# Substitutions at the interface of an antibody Fv with an ArsR family regulator

An arginine on a β-strand, flanked by glutamates, marks one edge of the site on the target, an ArsR family transcriptional regulator from Actinomycetes. The site continues across an alanine-rich loop onto neighbouring helices. Every structure and binding outcome described here is computed rather than measured.

Target sequence: MSADAVFAALGDPTRRHIVETLAAAPATATVLSKDLPMSRQAVAKHLAMLSAAELVSAERRGRETLYTLRLEPLREVTRWVETVGDEWADRLSRLERAIRD

Starting Fv: VH: QVQLQQPGAELVKPGASVKLSCKASGYGAEYAIMNWVKQRPGQGLEWIGNIFPPQGTIHYNEKFKNKATLTVDTSSSTAYMQLSSLTSDDSAVYYCANSTPFSFYWGQGTLVTVSA VL: DIVMTQAAPSVPVTPGESVSISCRSSKSLLVLPTSNLLYWFLQRPGQSPQLLIYRATNRASGVPDRFSGSGSGTAFTLRISRVEAEDVGVYYCLQIFEYPYTFGAGTKLELK

The predicted pose of the binder on its target:
């Protein structure tokens, strides 16, 4: 699993907005494009980046592409952050005690 | 715009079953979640469950899991809710509602009256 | 289950006044930093519910700009400026953050 791809995908405000939108329900590319103040080509580029990070899935349904949020990559990153955070908190506490002695 | 057509009323006997229909039309209706909501006379709204036709996923409020069964016929763009073992507590208006991240369109509701 | 609380069962109003209707959730409805999965509906007498506000702050298409939503996390407010006679009805909040979806009990807006 590449946490770098997920962090890069979520570094952009537009892509975070798309993720927040899809948390409510699946949506078509057409509907997502109407919500955003940019060209359809720019929206398609953002969706491709989210798909490459596996944060969304895309399904062709007739003339439309349906996008659904995928949570698994986010859960993996969240788990990693929690693990690293606990380790660094412990390390900093030990350092603080050592300095005081 | 999404339009949802429901029958106006159903008169049924205690112990019977009824199958309520909700016909969807308009752009985007087939890509949206179909919700079902109960409202007893003079009371609030209560979510029963939903079905997402593109993936066939169904979620029920546990309170209604043994009362309601949700299905869809995609060829006719019609969602159904079957209510079983009807009692007077089931007398209510039942709405279907079609939802996306940006919208929530309601049918006119079906009044179900359970009477001997 | 997430409990949605609308503390006021009714609010009397004179046409032209501004009013606020409160909704609180037993759990945060916030997704990432900006989106709350909280919806507001109006049910006028004898009618189906009508969407007013989606995701806490966004006015639905065709809804007058005198309606606005605010709040985040567990506390939300629907504000109606310059109330009109057609605004009479019951206002419901709904969370779709997790299943089962749950409504508040409703707040009835009544003319004095």
């Amino acid at each position: 699993m590449s946490a770098d791809a997920v962090f890069a995908a979520l570094g952009d405000p537009t892509r975070r907005h798309i993720v927040e939108t899809l948390a409510a329900a699946p949506a078509t590319a057409t509907v997502l494009s109407k919500d955003l103040p940019m060209s359809r080509q720019a929206v398609a580029k953002h969706l491709a980046m989210l798909s490459a990070a596996e944060l969304v899935s895309a399904e062709r349904r007739g003339r439309e592409t349906l996008y659904t949020l995928r949570l698994e990559p986010l859960r993996e990153v969240t788990r990693w952050v929690e693990t690293v955070g606990d380790e660094w908190a412990d390390r900093l506490s030990r350092l603080e005690r050592a300095i005081r002695d | 715009q999404v339009q949802l057509q429901q029958p106006g009323a159903e008169l049924v006997k205690p112990g019977a079953s009824v199958k309520l229909s909700c016909k969807a039309s308009g752009y985007g209706a087939e890509y949206a979640i179909m919700n079902w909501v109960k409202q007893r006379p003079g009371q609030g709204l209560e979510w029963i469950g939903n079905i997402f036709p593109p993936q066939g996923t169904i979620h029920y409020n546990e309170k209604f899991k043994n009362k309601a069964t949700l299905t869809v016929d995609t060829s006719s763009s019609t969602a159904y809710m079957q209510l079983s073992s009807l009692t007077s507590d089931d007398s209510a208006v039942y709405y279907c509602a079609n939802s996306t991240p940006f919208s929530f369109y309601w049918g006119q509701g079906t009044l179900v009256t359970v009477s001997a | 289950d997430i409990v949605m609380t609308q503390a006021a069962p009714s609010v009397p109003v004179t046409p032209g006044e501004s009013v606020s209707i409160s909704c609180r959730s037993s759990k945060s409805l916030l997704v990432l930093p900006t989106s709350n999965l909280l919806y507001w509906f109006l049910q006028r007498p004898g009618q189906s519910p009508q969407l007013l506000i989606y995701r806490a702050t966004n006015r639905a298409s065709g809804v007058p700009d005198r309606f606005s939503g605010s709040g985040s996390g567990t506390a939300f407010t629907l504000r109606i400026s310059r109330v009109e006679a057609e605004d009479v009805g019951v206002y419901y909040c709904l969370q779709i953050f997790e299943y089962p979806y749950t409504f508040g009990a409703g707040t009835k807006l009544e003319l004095k």

Binder residues carry the prefix H: (heavy chain) or L: (light chain), and target residues have none. Numbering is sequential along each chain.

In the starting model, H:Tyr31 and H:Pro54 hydrogen-bond to that arginine, Arg61. H:Phe52 rests on Pro26 and Leu66, H:Pro101 lies against Thr21 and the loop from Ala25 to Ala27, and CDR-L1 meets the helix around Glu20. Each mutant is made from and compared with the reference, the best design so far.

## CDR-H3 and the flanking loops

Put simply, H:p.Gln55His/H:p.Thr100Gly/H:p.Phe102Leu is predicted to make the Fv hold the target more tightly. H:His55 hydrogen-bonds to Glu59, which glutamine only grazes, while H:Gly100 stays marginal beside Ala25. H:Leu102 gives up Thr21 but keeps Val31 and Asp35. Nearby, H:Pro101 reaches Val31 and L:Arg55 forms a salt bridge with Asp35. The new polar pairs plausibly help, although no substitution is isolated. This mutant becomes the reference.

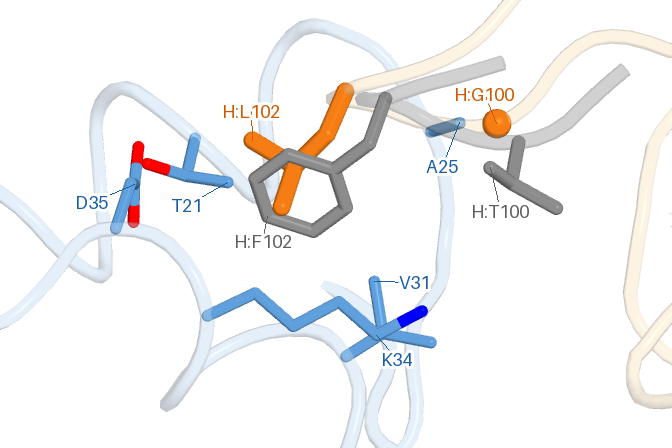
H:p.Thr100Gly/H:p.Phe102Leu near Thr21, Ala25, Val31 and Asp35, with old side chains gray, new ones orange and target residues blue. These views use one predicted model apiece and draw its polar contacts as dashes; only those that persist from model to model count as bonds in the text.

H:p.Tyr27Phe/L:p.Lys27Arg/L:p.Val31Phe appears inconsequential for predicted binding. Without the hydroxyl, H:Phe27 loses the hydrogen bond to Glu64 but still touches Thr30. L:Phe31 spreads over Val19, Glu20, Ala23 and Leu69, and L:Arg27 finds no lasting partner. Added packing may offset the lost bond, and the reference stands.

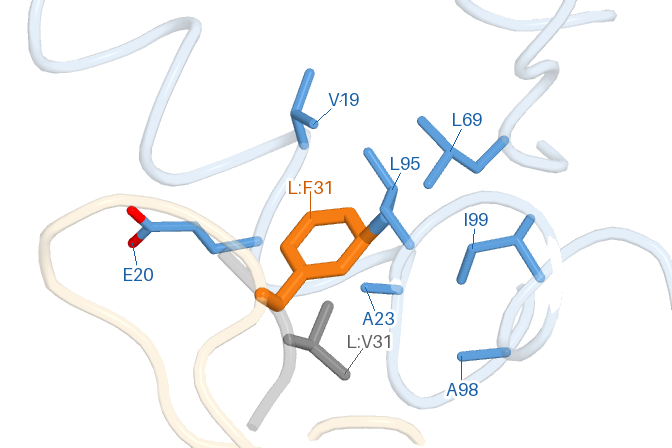
L:p.Val31Phe beside Val19, Glu20, Ala23 and Leu69.

The computed outcome of H:p.Pro54Ile/L:p.Val31Leu/L:p.Arg55Ser is a loss of binding. H:Ile54 lies against Arg61 and Leu66 but lacks proline's backbone hydrogen bond to Arg61. The short L:Ser55 loses both Thr21 and the Asp35 salt bridge. L:Leu31 gains packing with Ala23 and Leu74, and L:Tyr54 bonds to Asp35, apparently without making up the difference.

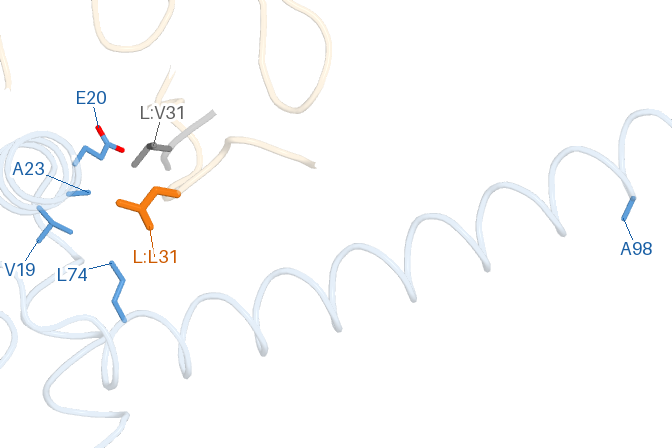
L:p.Val31Leu with Glu20, Ala23 and Leu74.

The binder bearing H:p.Pro101Tyr/L:p.Tyr39Phe/L:p.Ile96Tyr falls far below the reference in predicted binding. No reliable placement emerges, so only the old contacts can be interpreted. H:Pro101 fits against Thr21, Ala25, Ala27 and Val31, where a tyrosine may be too large. Both light-chain positions lie near Ala24.

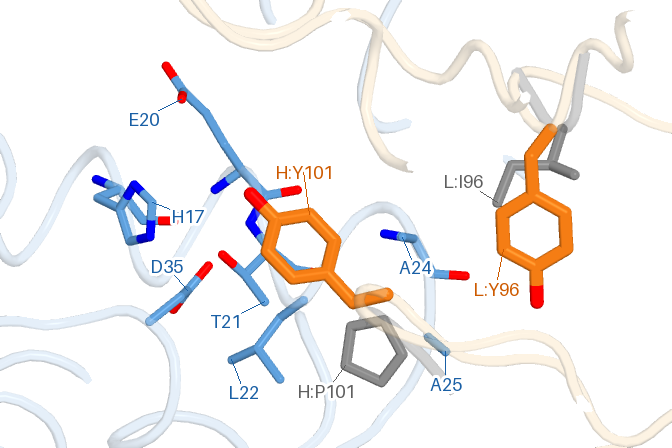
H:p.Pro101Tyr/L:p.Ile96Tyr overlaid on the reference pose, near Thr21, Ala24 and Ala25.

## The strand around Arg61 and the central loop

In short, H:p.Tyr31Leu/L:p.Thr34Ser/L:p.Ile96Val is expected to leave the Fv holding on much as before. H:Leu31 still lies against Arg61 and Glu64, though it loses Thr28 and the bond to the Arg61 backbone. L:Ser34 only brushes Glu20, and L:Val96 withdraws from Ala24. The lost contacts seem dispensable here, but the substitutions are not retained.

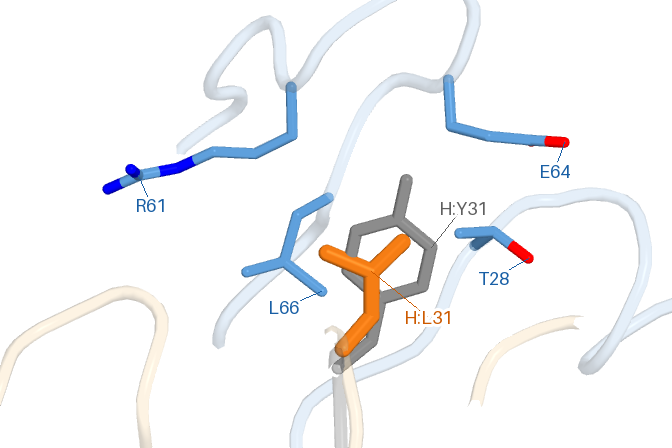
H:p.Tyr31Leu beside Thr28, Arg61 and Glu64.

H:p.Tyr31Asn/L:p.Val31Lys/L:p.Arg55Tyr appears highly detrimental to modelled binding. The Fv cannot be positioned with confidence. Tyrosine cannot reproduce the salt bridge from L:Arg55 to Asp35, asparagine offers Arg61 less surface than H:Tyr31 does, and lysine brings charge close to Ala23. Any of these could contribute.

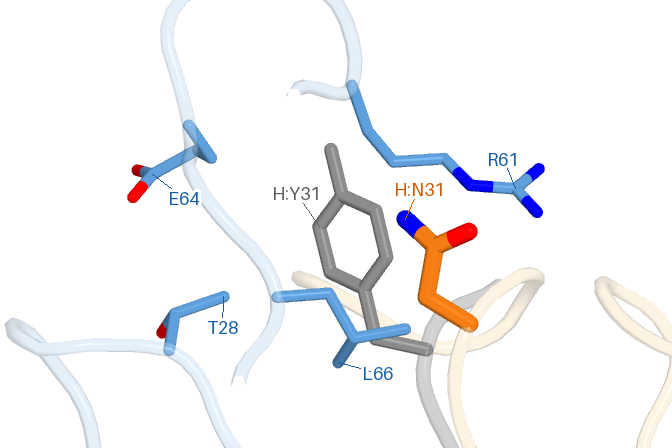
H:p.Tyr31Asn overlaid on the reference pose, with Thr28, Arg61 and Glu64.

The predicted outcome of H:p.Phe52Thr/H:p.Leu102Phe/L:p.Phe97Tyr is no real change in binding. H:Thr52 leaves Pro26 and Leu66, but H:Ile33 and H:Pro53 respectively take them up, which may cushion the loss of the ring. H:Phe102 regains Thr21, whereas L:Tyr97 loses the target's Arg97 and the bond from H:His55 to Glu59 lapses. The reference is unchanged.

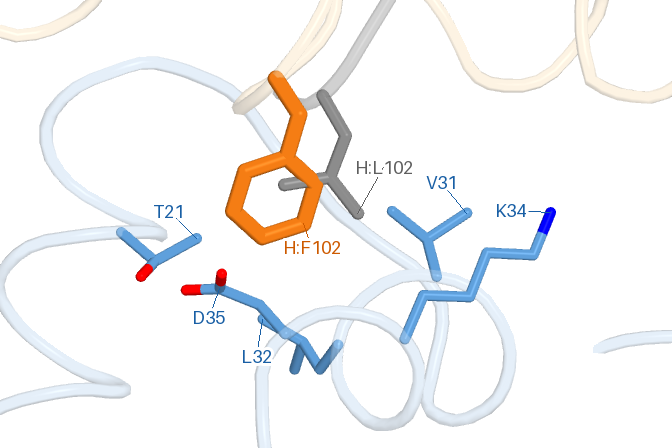
H:p.Leu102Phe against Thr21, Val31 and Asp35.

The binder bearing L:p.Pro33Arg/L:p.Leu37Asp/L:p.Tyr54Arg is predicted to underperform the reference by a wide margin. Arginines near Glu20 and Asp35 might look complementary, yet no credible complex results. Replacing the leucine that covers Ala24 with aspartate may bury an unpaired charge, and removing the proline may loosen CDR-L1.

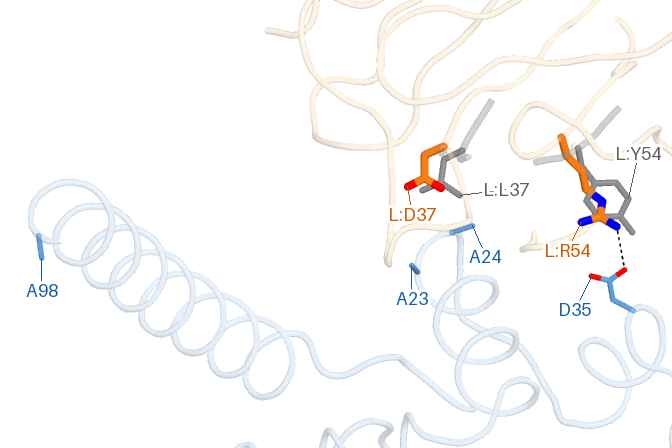
L:p.Leu37Asp/L:p.Tyr54Arg near Ala23, Ala24 and Asp35.

Put simply, H:p.Tyr31Asp/H:p.Leu102Phe/L:p.Thr34Ser loosens the predicted hold on the target. H:Asp31 trades tyrosine's broad contact with Thr28, Arg61 and Glu64 for a salt bridge to Arg61, and H:Pro54 loses its backbone bond to that residue. H:Phe102 adds Thr21, and L:Ser34 bonds to Glu20. Because those two substitutions also occur in neutral mutants, the aspartate is the likeliest cause.

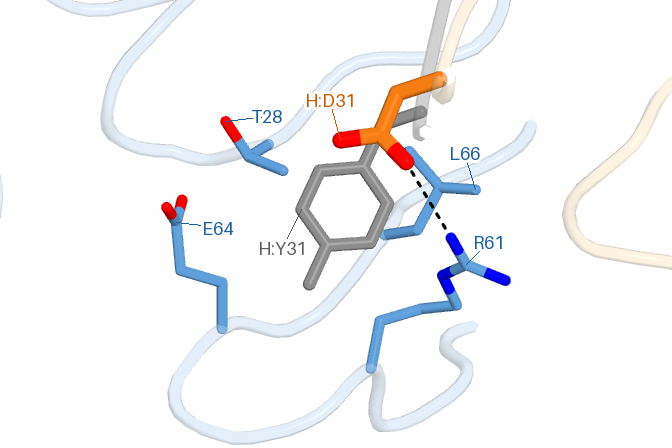
H:p.Tyr31Asp beside Thr28, Arg61 and Glu64.

H:p.Phe52Lys/H:p.Pro54Trp/H:p.Pro101Tyr appears severely detrimental to predicted binding. The model settles on no dependable arrangement. Lysine puts charge at the nonpolar Pro26 and Leu66 patch, while large rings replace compact prolines beside Arg61 and the central loop. H:Tyr101 again accompanies a collapse, although its share is unresolved.

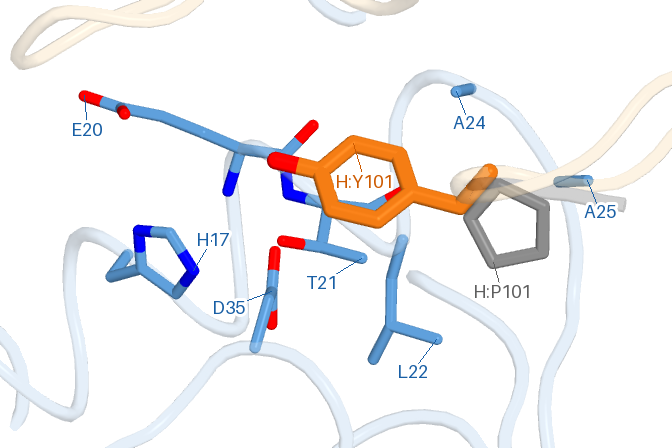
H:p.Pro101Tyr overlaid on the reference pose, near Thr21, Leu22 and Ala25.

## Ala24, Pro26 and the helical face

The computed outcome of H:p.Ser99Gln/L:p.Thr34Ser/L:p.Ile96Tyr is a gain in binding. H:Gln99 hydrogen-bonds to the backbone of Ala24, whereas the shorter serine has no stable partner. This suits an alanine-rich loop, whose polar groups lie mostly in the main chain. L:Tyr96 keeps the contact with Ala24, and L:Ser34 keeps the bond to Glu20.

The Fv also shifts, bringing L:Val31 onto Leu71 and Leu74 and L:Leu32 onto Val77. In exchange, H:Tyr31 releases Glu64 and the Arg61 backbone, and H:Pro101 leaves Val31. The new bond and nonpolar packing may together explain the gain. All three substitutions pass into the new reference.

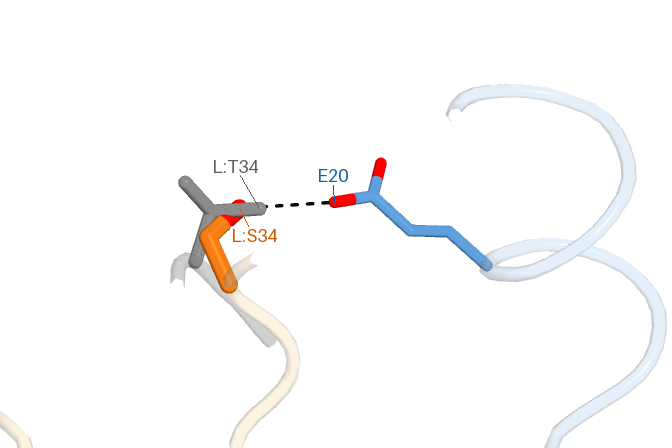
L:p.Thr34Ser beside Glu20, with the previous binder overlaid on the new pose.

The binder bearing H:p.Phe52Asp/L:p.Leu30Pro/L:p.Phe97Tyr does far worse than this reference in the predictions. Its position on the target is uncertain. In the reference, H:Phe52 covers Pro26 and Leu66, L:Leu30 touches Thr78, and L:Phe97 engages Arg75. Aspartate is probably a poor match for the nonpolar patch, and proline may distort CDR-L1.

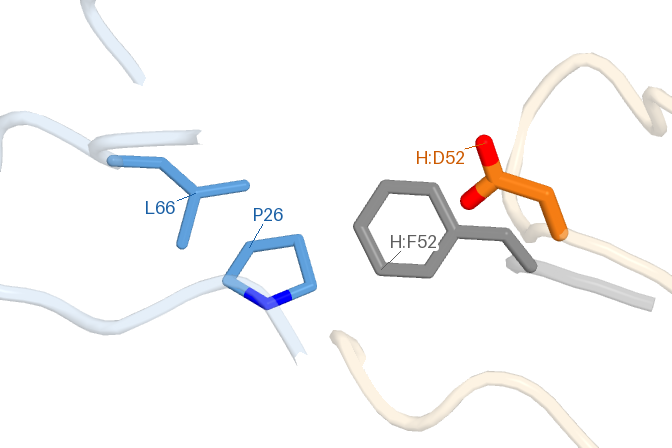
H:p.Phe52Asp overlaid on the reference pose, with Pro26 and Leu66.

In short, H:p.Tyr31Asp/H:p.His55Leu/L:p.Pro33Val is expected to make the Fv bind much less tightly. H:Asp31 again pairs with Arg61 while H:Pro54 loses its backbone bond. H:Leu55 touches Glu59 but cannot replace histidine's hydrogen bond. L:Val33 abandons proline's seat on Leu10, Arg16, Val19 and Glu20, and L:Leu32 loses Val77 and its bond to Thr78. Both ends of the interface seem to suffer.

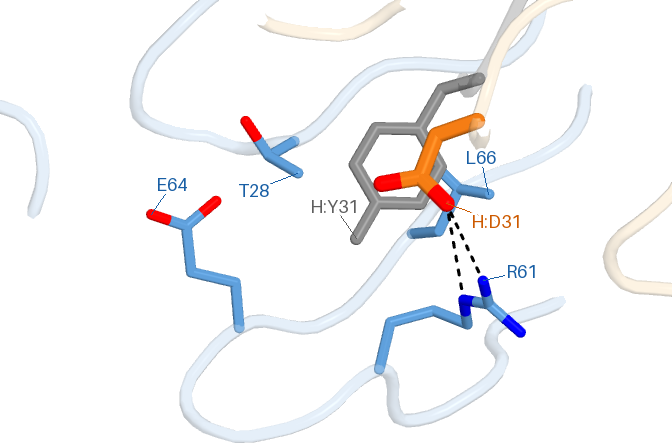
H:p.Tyr31Asp with Thr28, Arg61 and Leu66.

H:p.His55Tyr/L:p.Pro33Tyr/L:p.Arg55Lys appears strongly detrimental to computed binding. Polar contacts do form: H:Tyr55 bonds to Glu59 and Thr68, the L:Tyr33 backbone to Glu20, and L:Lys55, leaving Glu20, to Thr21 and Asp35. However, L:Tyr33 retains packing only with Arg16, and the Fv moves, taking CDR-L1 off Leu71, Leu74 and Val77. Polar gains seem a poor exchange for that nonpolar surface.

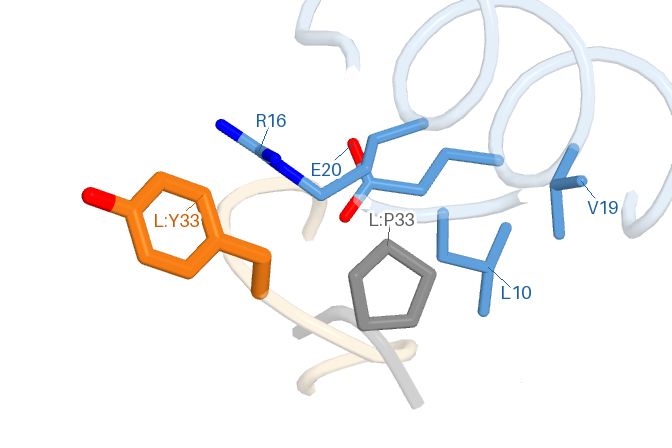
L:p.Pro33Tyr among Leu10, Arg16, Val19 and Glu20.

## Around Ala25 and along CDR-L1

The predicted outcome of H:p.Tyr31Phe/H:p.Ile33Arg/H:p.Pro54Ser is a large loss of binding. No trustworthy complex is obtained. Phenylalanine preserves the ring of H:Tyr31, so suspicion falls more on the long, charged arginine at Ala25, or on the flexible serine replacing proline beside Arg61.

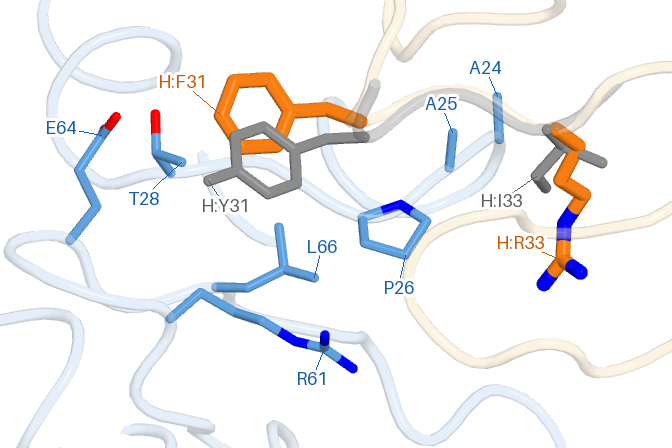
H:p.Tyr31Phe/H:p.Ile33Arg overlaid on the reference pose, near Ala25, Pro26, Thr28 and Arg61.

The binder bearing H:p.Tyr27Gly/H:p.Ile33Thr/H:p.Phe52Arg trails far behind the reference in modelled binding. It has no well-defined placement. Glycine removes the ring that now rests on Val31, threonine offers Ala25 less nonpolar surface, and arginine brings charge to Pro26 and Leu66. Loss of heavy-chain packing is a reasonable explanation.

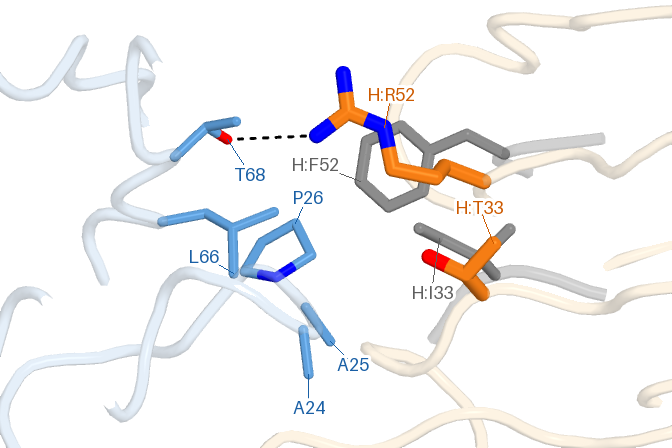
H:p.Ile33Thr/H:p.Phe52Arg beside Ala25, Pro26 and Leu66.

Put simply, H:p.His55Tyr/H:p.Pro101Phe/L:p.Leu30His greatly weakens the predicted hold on the target. The new contacts cannot be assigned reliably. The old ones join H:His55 to Glu59, H:Pro101 to Thr21 and Ala27, and L:Leu30 to Thr78. As with tyrosine, the result suggests that an aromatic ring fits poorly in place of H:Pro101.

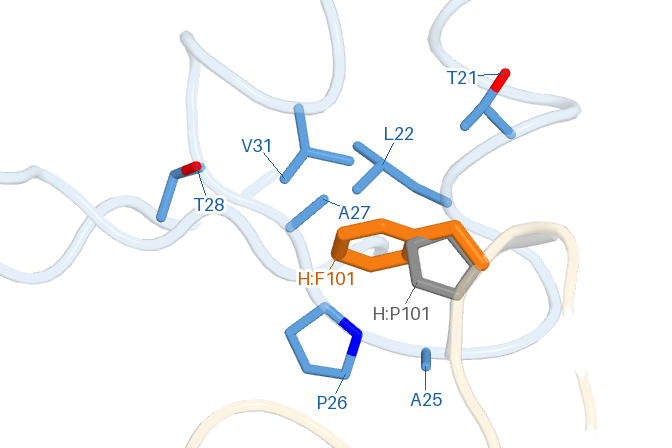
H:p.Pro101Phe overlaid on the reference pose, with Thr21, Ala25, Ala27 and Val31.

H:p.Ile33Val/L:p.Leu32Phe/L:p.Tyr39His appears very detrimental to predicted binding. L:Phe32 keeps leucine's contacts with Phe7, Val77 and Thr78 and adds Val6 and Leu10. Meanwhile H:Val33 loses Ala25, L:His39 loses a glancing contact with Ala24, and L:Val31 leaves Leu71. These modest changes do not readily explain so large a drop.

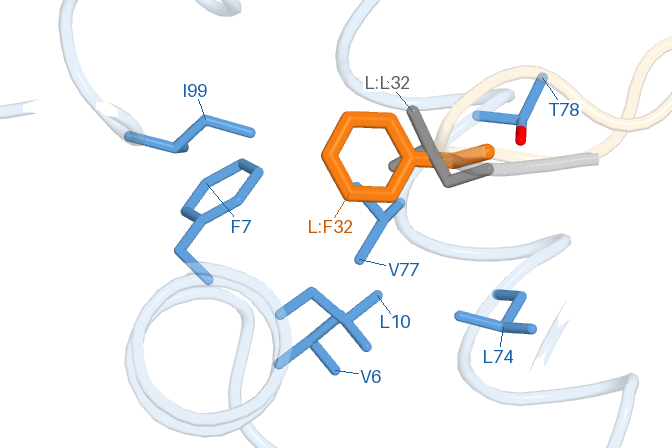
L:p.Leu32Phe among Val6, Phe7, Leu10, Val77 and Thr78.

## The interface as a whole

The best design combines H:p.Gln55His/H:p.Ser99Gln/H:p.Thr100Gly/H:p.Phe102Leu with L:p.Thr34Ser/L:p.Ile96Tyr. Its predicted binding is far better than that of the starting Fv, and its interface is modelled with moderate confidence.

Final Fv: VH: QVQLQQPGAELVKPGASVKLSCKASGYGAEYAIMNWVKQRPGQGLEWIGNIFPPHGTIHYNEKFKNKATLTVDTSSSTAYMQLSSLTSDDSAVYYCANQGPLSFYWGQGTLVTVSA VL: DIVMTQAAPSVPVTPGESVSISCRSSKSLLVLPSSNLLYWFLQRPGQSPQLLIYRATNRASGVPDRFSGSGSGTAFTLRISRVEAEDVGVYYCLQYFEYPYTFGAGTKLELK

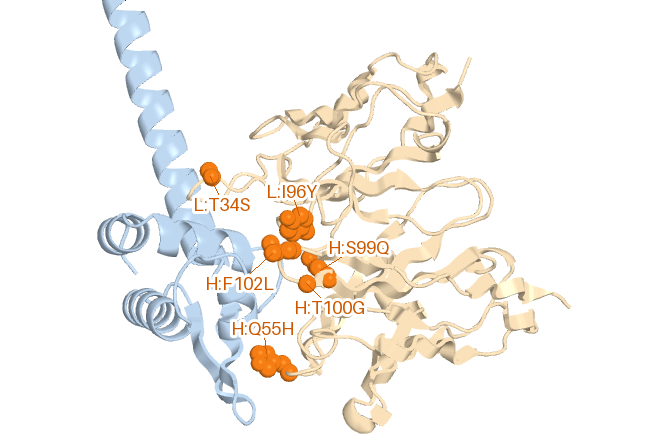
The final complex, with the target pale blue, the binder pale orange and side chains that differ from the start as orange spheres.

Because substitutions always come in groups, preferences at single positions remain inferences. At the centre, the predictions favor compact, nonpolar side chains: H:Pro101 on Thr21 and Ala27, and H:Ile33 on Ala25. Beside them, H:Gln99 supplies a polar group long enough to reach the Ala24 backbone, and L:Tyr96 covers the same residue.

Along the strand, they favor a ring or sizeable nonpolar side chain at H:31, proline at H:54 for Arg61, and a hydrogen-bonding histidine at H:55 for Glu59. H:52 is best left uncharged beside Pro26 and Leu66. On the helices, they favor nonpolar CDR-L1 residues, with L:Val31 on Leu71 and Leu74, L:Leu32 on Phe7 and Val77, and L:Pro33 on Leu10 and Val19. A small hydroxyl side chain at L:34 and arginine at L:55 engage Glu20.

The predictions disfavor mutants with aromatic rings at H:101, charge at H:33, H:52 or L:37, aspartate at H:31, or replacements of H:Pro54, L:Pro33 or L:Arg55. They also argue against adding a salt bridge at the expense of close packing.